The binder covers a largely aromatic surface on the HTH domain-containing protein of Alloalcanivorax xenomutans, where helices meet a strand and loops, including the C-terminal tail of the chain shown. The binder is a nanobody of 115 residues, numbered sequentially and not by an antibody scheme.

Target sequence: MSWQTSDFYRILGLLRSARQPVPMRRLIEELGVTRNTITRDFEYLRDFFGAPIVYDRDRNGHYYDPEAFAAA

Starting nanobody: QVQLQESGGGLVQAGGSLRLSCAASGSSVSLSAITWYRQAPGKQREWVATMLLGRFLNYASSVEGRFTLSRDNAKNTVYLQMNSLKPEDTAVYYCNLRERGRQYWGQGTQVTVSS

Predicted starting complex, target first:
């Protein structure tokens, strides 16, 4: 159920509250779902709603960046 | 069919306040991304604020602390409360709704802030 509104709230809440990019392992643990489910949820949030979820290659994790709204 | 209607613009003195409304039909504001943009004469359109999925509020640095997003689900309406207005806030303000990869625009409402 990767498109459920409650799952989106949990993902966005976790990323928005984190001080550092969140690695995939922590996302799996905190959300209790598979890597594939999280990847599909990120794609959906970005593509359908324009959510500012950004991958940090150097830290190998994802973060919420509101400034990405301004760059759009 | 999604439709948006902005309202609440007008003429106000510097330091004053206005509340803009974006009333939506054909889609739920709590299940969409609602964004306010503004465009001043001779300038490019500027992002102001986004309410993502009815809960995640995001503001441009130029307005943070002065502007506040809120919503009324019964009216399917998103509000932009604009306090401590400055002449540089003068612009046409547009509401945008994004859902399922599609974007919808209102016609805009004029905000004029006199010194």

All structures and effects described here are computed, and none has been confirmed by experiment. Each candidate is made from, and compared with, the best design so far, called the reference.

The candidate with leucine in place of Arg100, in CDR3, is predicted to grip the target about as tightly as the starting design. Either side chain rests against target Phe48, and the leucine form adds a main-chain hydrogen bond to it without evident benefit. The starting design remains the reference.

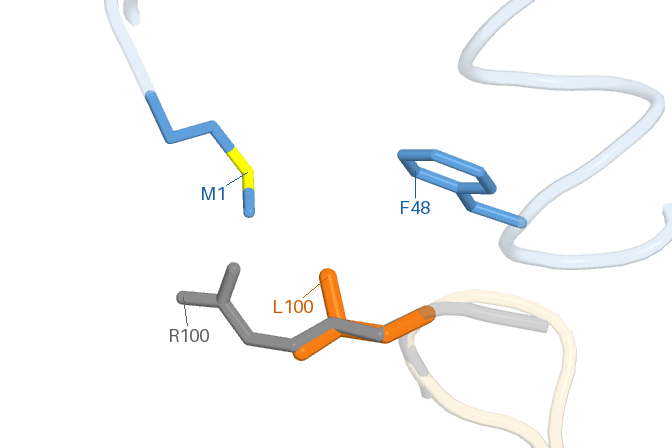
Leucine (orange) in place of binder Arg100 (gray), with target Met1 and Phe48 in blue. In every panel, a dashed line is a polar contact in that particular model; the text counts only contacts that most of the models share.

Modeling suggests that, with serine in place of Leu53 in CDR2, the binder loses much of its affinity. Leucine nestles among target Phe8, Tyr9 and Phe49, with a backbone hydrogen bond to Tyr9, whereas the serine candidate cannot be placed reliably. A small polar group probably leaves this aromatic hollow unfilled.

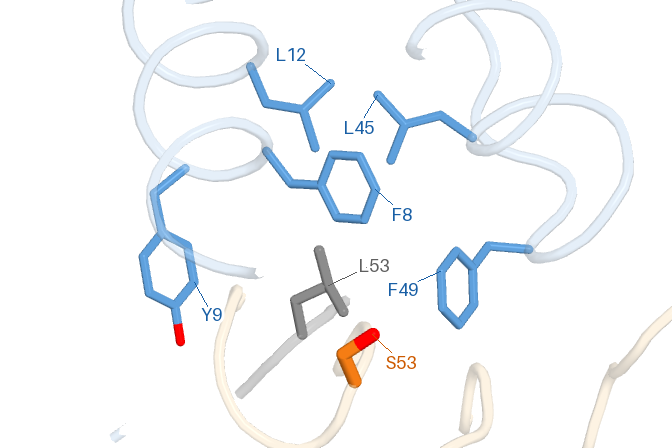
Serine in place of binder Leu53, with target Phe8, Tyr9 and Phe49.

For threonine in place of Asn58, also in CDR2, the predicted change in binding is a decrease. Asparagine hydrogen-bonds to target Arg16 and Tyr64 and lies against Tyr64 and Phe69. No dependable arrangement emerges with threonine, whose shorter, branched side chain may not reach the same partners.

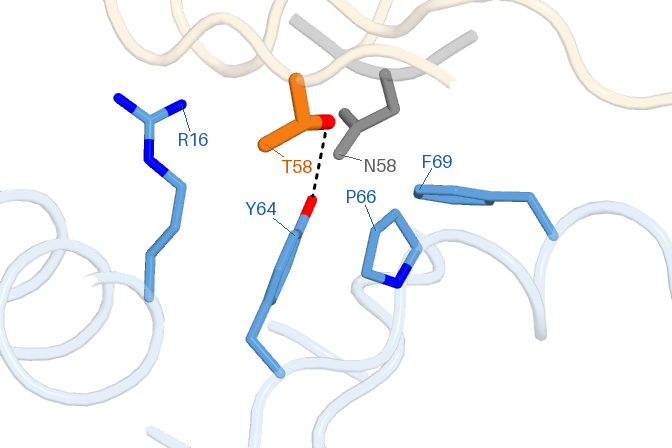
Threonine in place of binder Asn58, with target Arg16, Tyr64 and Phe69.

With aspartate in place of Asn58, the binder appears in the model to bind less tightly. Its position on the target becomes uncertain. Aspartate keeps the shape of asparagine, so its negative charge or its lack of a hydrogen-bond donor is the likely difficulty.

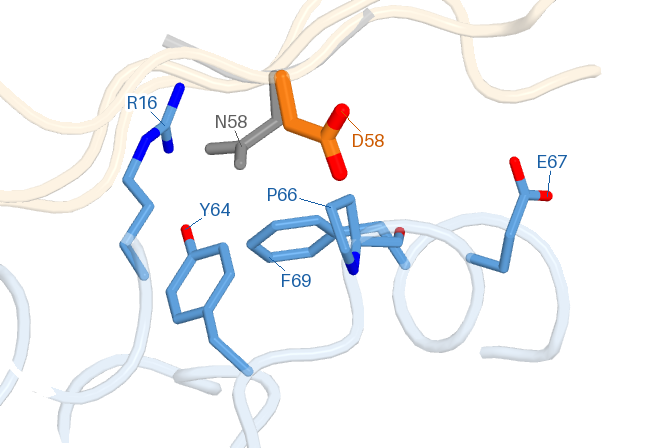
Aspartate in place of binder Asn58, overlaid on the reference pose, with target Arg16, Tyr64 and Glu67.

The form with leucine in place of Phe56, in CDR2, is expected to grip far less tightly. The phenyl ring spans Tyr9, Leu12 and Arg16 along a target helix, and without it the model finds no convincing fit. Leucine is hydrophobic too, but presumably lacks the broad, flat face required.

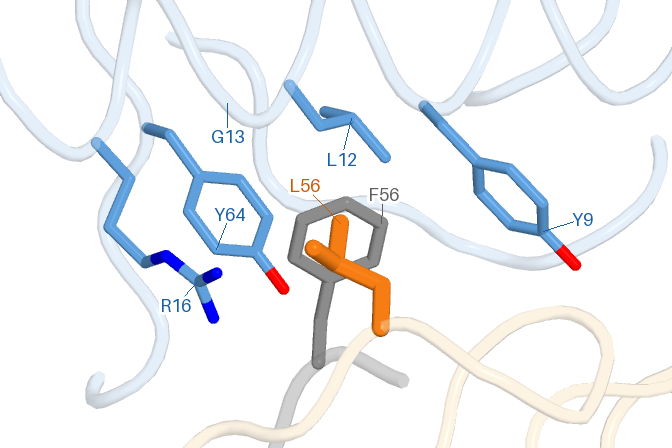
Leucine in place of binder Phe56, with target Tyr9, Leu12 and Arg16.

Modeling indicates that tyrosine in place of Phe56 also costs a great deal of affinity. The ring survives, yet its seat on the target helix can no longer be established. The added hydroxyl may lack room or be buried without a partner.

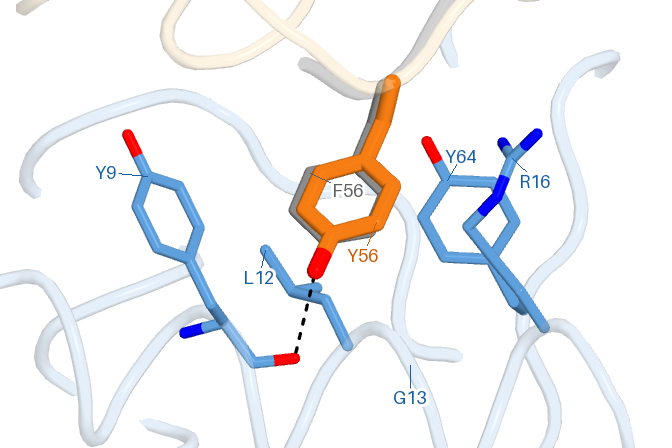
Tyrosine in place of binder Phe56, with target Tyr9, Leu12 and Gly13.

For isoleucine in place of Asn58, the computed result is a large decrease in binding. The complex is too uncertain to supply new contacts, but a hydrocarbon side chain cannot reproduce the amide's hydrogen bonding, which may explain the loss.

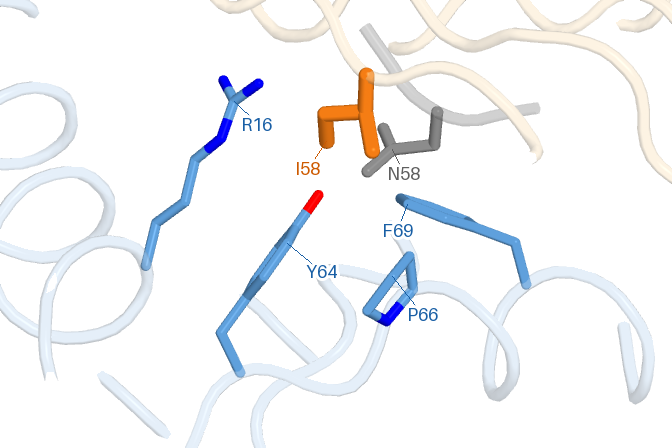
Isoleucine in place of binder Asn58, with target Arg16, Tyr64 and Pro66.

With arginine in place of Asn58, the modeled binder appears to hold on far less tightly. Again no trustworthy placement results. Arginine can donate hydrogen bonds, but it is probably too long for the site and brings positive charge near target Arg16. The starting design is still the reference.

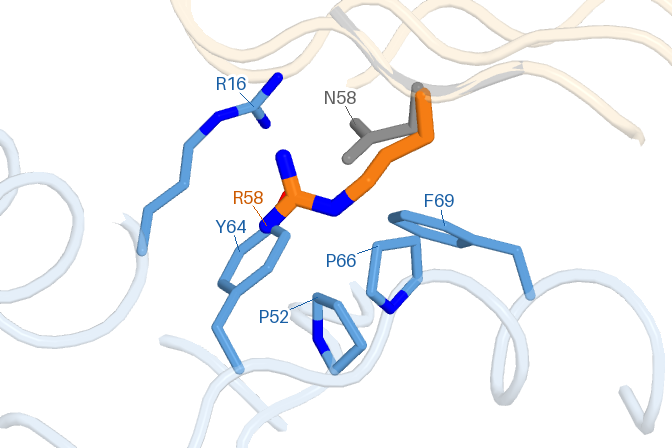
Arginine in place of binder Asn58, overlaid on the reference pose, with target Arg16, Pro52 and Tyr64.

The candidate with tyrosine in place of Thr50, in CDR2, is predicted to grip more tightly and becomes the reference. Threonine simply touches target Phe69; tyrosine keeps that contact and extends a hydrogen bond to the backbone of target Pro66. Nearby, binder Thr35 meets target Phe69, binder Tyr37 bonds to the backbone of target Ala72, and binder Trp47 trades target Ala70 for Glu67. This fuller hold on the tail seems to outweigh losses elsewhere, as binder Leu52 leaves target Leu12 and binder Asn58 gives up its bond to target Arg16.

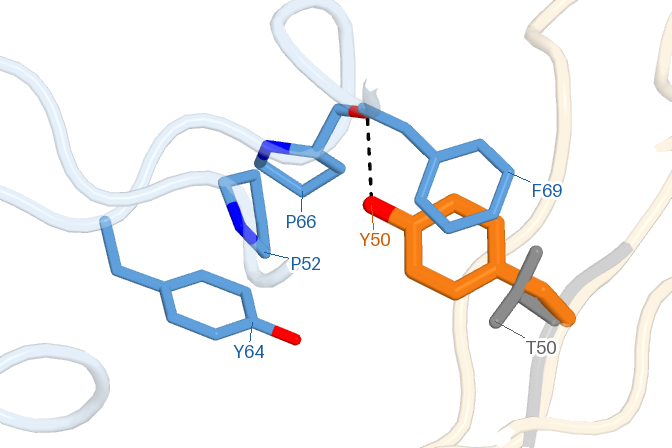
Tyrosine in place of binder Thr50, with target Pro66 and Phe69.

Modeling suggests that, with leucine in place of the new Tyr50, affinity falls sharply. Leucine contacts target Pro52, Pro66 and Phe69 but has no hydroxyl to offer the backbone. Binder Tyr37 shifts its hydrogen bond from target Ala72 to Phe69, while binder Ala33 and Thr35 part from target Phe49 and Phe69, respectively. Hydrophobic contact alone seems insufficient here.

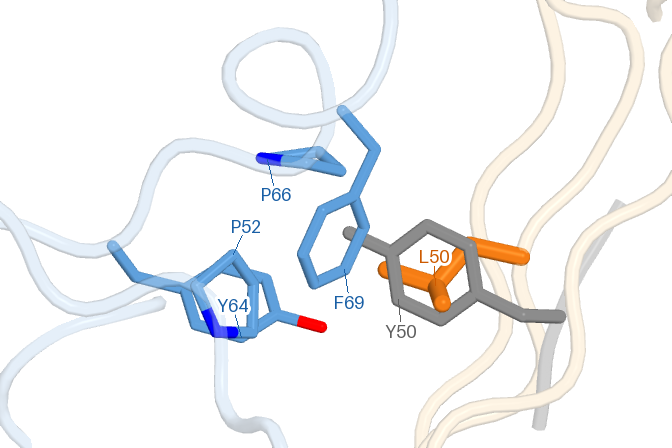
Leucine in place of binder Tyr50, with target Pro52, Pro66 and Phe69.

For leucine in place of Phe56, now alongside Tyr50, the prediction is a steep decrease in binding. In this reference the ring covers target Tyr9, Leu12 and Gly13, and the leucine form again has no well-defined position. A better hold on the tail apparently cannot compensate.

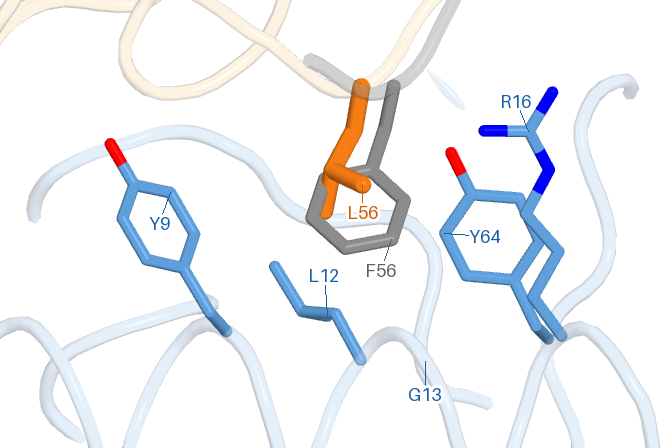
Leucine in place of Phe56 in the Tyr50 binder, with target Tyr9, Leu12 and Gly13.

With phenylalanine in place of Gly101, in CDR3, the binder appears in the model to bind more tightly. Glycine only grazes target Asp47 and Phe48, whereas the new ring lies against Phe48, plausibly covering exposed aromatic surface. Binder Tyr50 also gains contact with target Pro52. The reference now carries Tyr50 and Phe101.

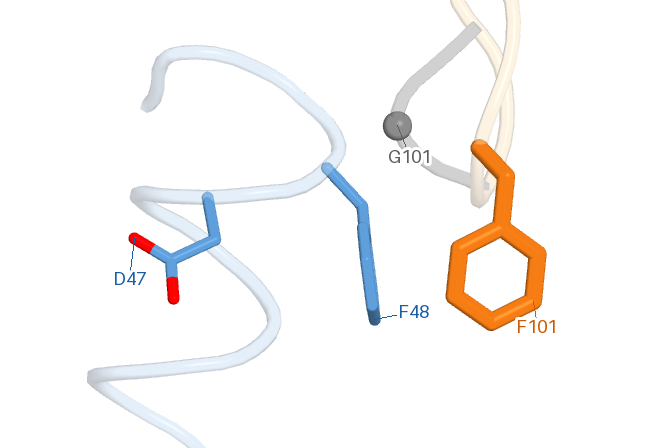
Phenylalanine in place of binder Gly101, with target Asp47 and Phe48.

The form with tryptophan in place of Phe101 is expected to grip about as tightly as the reference. The larger ring meets the same target Phe48 and finds no further partner, so phenylalanine stays.

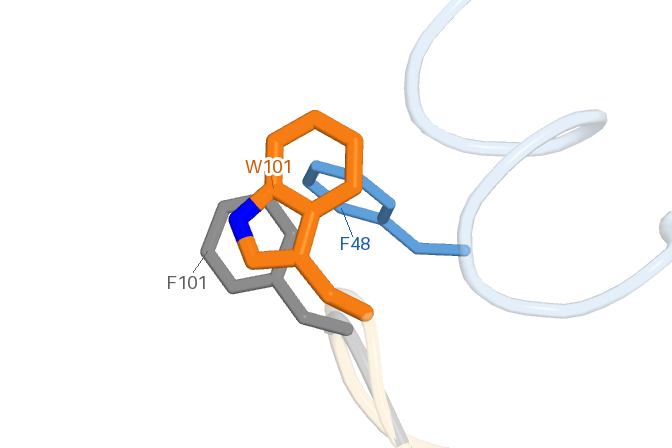
Tryptophan in place of binder Phe101, with target Phe48.

Modeling indicates that putting threonine back in place of Tyr50 sacrifices much affinity. Contact with target Phe69 persists, but the packing against Pro52 and the bond to Pro66 disappear. Binder Thr35, Tyr37 and Arg98 also lose contacts with the target's tail, and gains by binder Trp47 and Leu52 do not make up the difference. This supports the inference that tyrosine helps organize the tail.

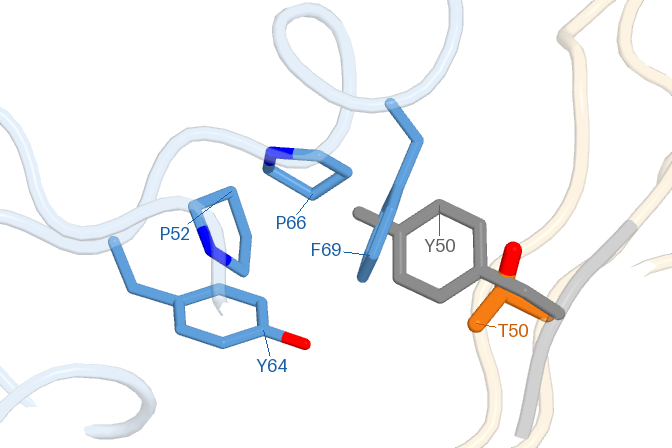
Threonine in place of binder Tyr50, with target Pro52, Pro66 and Phe69.

For lysine in place of Glu99, in CDR3, the computed change is a large decrease in binding. Glutamate merely brushes target Phe49, and lysine is just as marginal beside target Phe48. The charge is reversed, but these contacts do not explain the result.

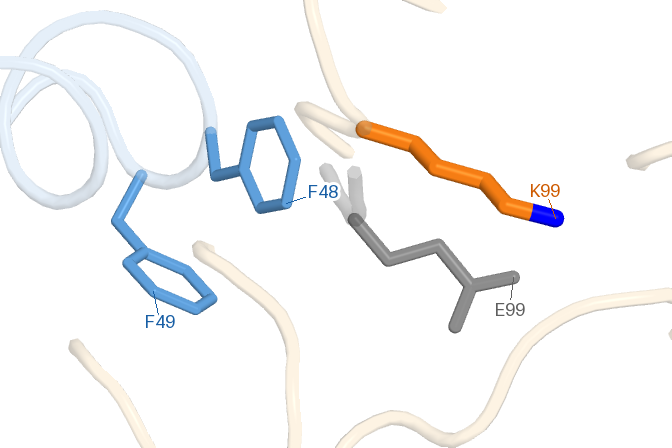
Lysine in place of binder Glu99, with target Phe48 and Phe49.

With asparagine in place of Glu99, the modeled binder appears to bind more tightly, and Asn99 joins Tyr50 and Phe101 in the reference. Asparagine only skims target Phe48 and Phe49, and binder Phe101 actually loses its contact with Phe48. The reason for the gain is therefore unclear.

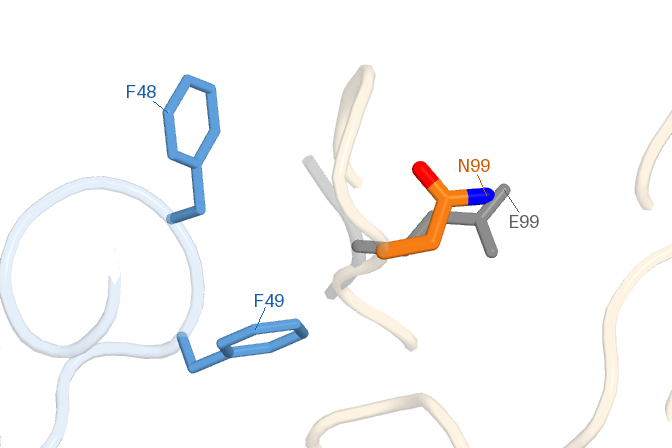
Asparagine in place of binder Glu99, with target Phe48 and Phe49.

The candidate with tyrosine in place of Phe56, made from this reference, is predicted to grip far less tightly. Phenylalanine lies across target Tyr9, Leu12, Gly13 and Arg16, while the tyrosine form once more yields no credible complex. The ring's close approach to the helix may leave no space for a hydroxyl.

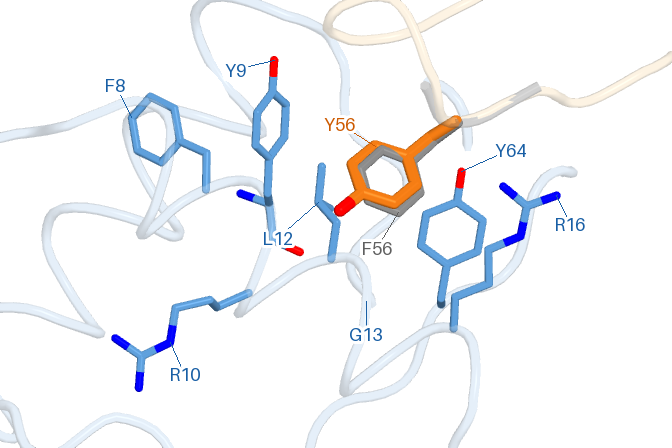
Tyrosine in place of binder Phe56, overlaid on the reference pose, with target Tyr9, Leu12, Gly13 and Arg16.

Modeling suggests that isoleucine in place of Leu53 causes a large loss of affinity. Isoleucine retains the contacts with target Phe8, Tyr9 and Phe49, including the backbone hydrogen bond, although binder Arg100 separates from target Tyr44. The local contacts do not account for the loss; branching nearer the backbone may simply fit less well.

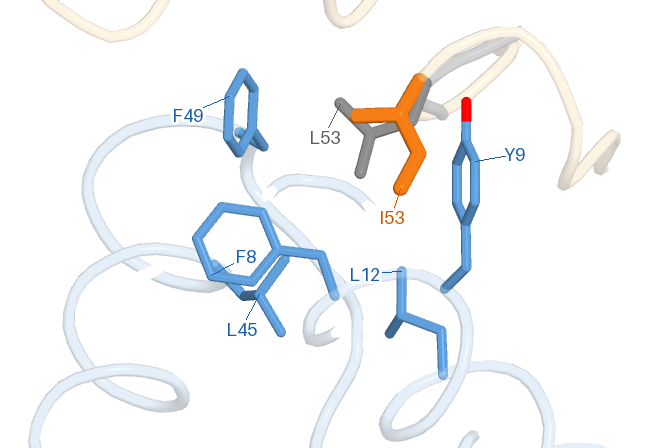
Isoleucine in place of binder Leu53, with target Phe8, Tyr9 and Phe49.

The best design overall carries tyrosine in place of Thr50, asparagine in place of Glu99 and phenylalanine in place of Gly101. It is predicted to bind far better than the starting nanobody, and its interface is modeled with confidence.

Final sequence: QVQLQESGGGLVQAGGSLRLSCAASGSSVSLSAITWYRQAPGKQREWVAYMLLGRFLNYASSVEGRFTLSRDNAKNTVYLQMNSLKPEDTAVYYCNLRNRFRQYWGQGTQVTVSS

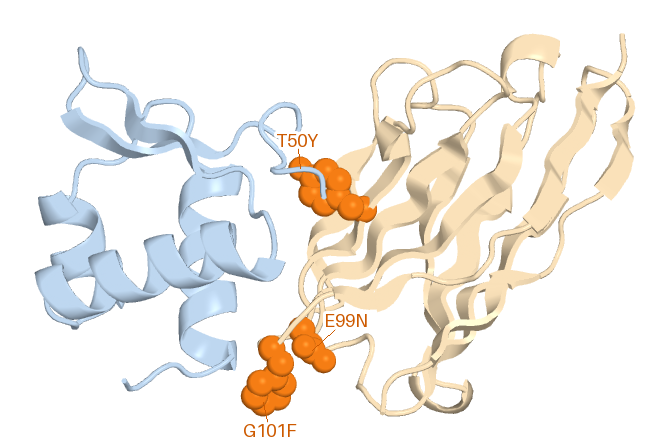
The final complex, with the target pale blue, the binder pale orange and the substituted side chains as orange spheres.

Against this target, the predictions favor an interface carried by CDR2. Binder position 53 suits leucine among target Phe8, Tyr9 and Phe49, and position 56 suits phenylalanine along the target helix from Tyr9 to Arg16. Binder position 58 suits the compact, neutral amide of asparagine, bonded to target Tyr64. At binder position 50, tyrosine supplies both a ring for target Pro52 and Phe69 and a hydroxyl for the backbone of Pro66. In CDR3, the predictions prefer asparagine at 99 and an aromatic residue over glycine at 101, although neither packs closely on the target in the final model.

The substitutions they disfavor in the binder are threonine or leucine at 50, serine or isoleucine at 53, leucine or tyrosine at 56, the charged or branched residues tried at 58, and lysine at 99. In CDR2, even a close chemical relative can be costly, so exact shape and hydrogen bonding appear to matter along with hydrophobicity.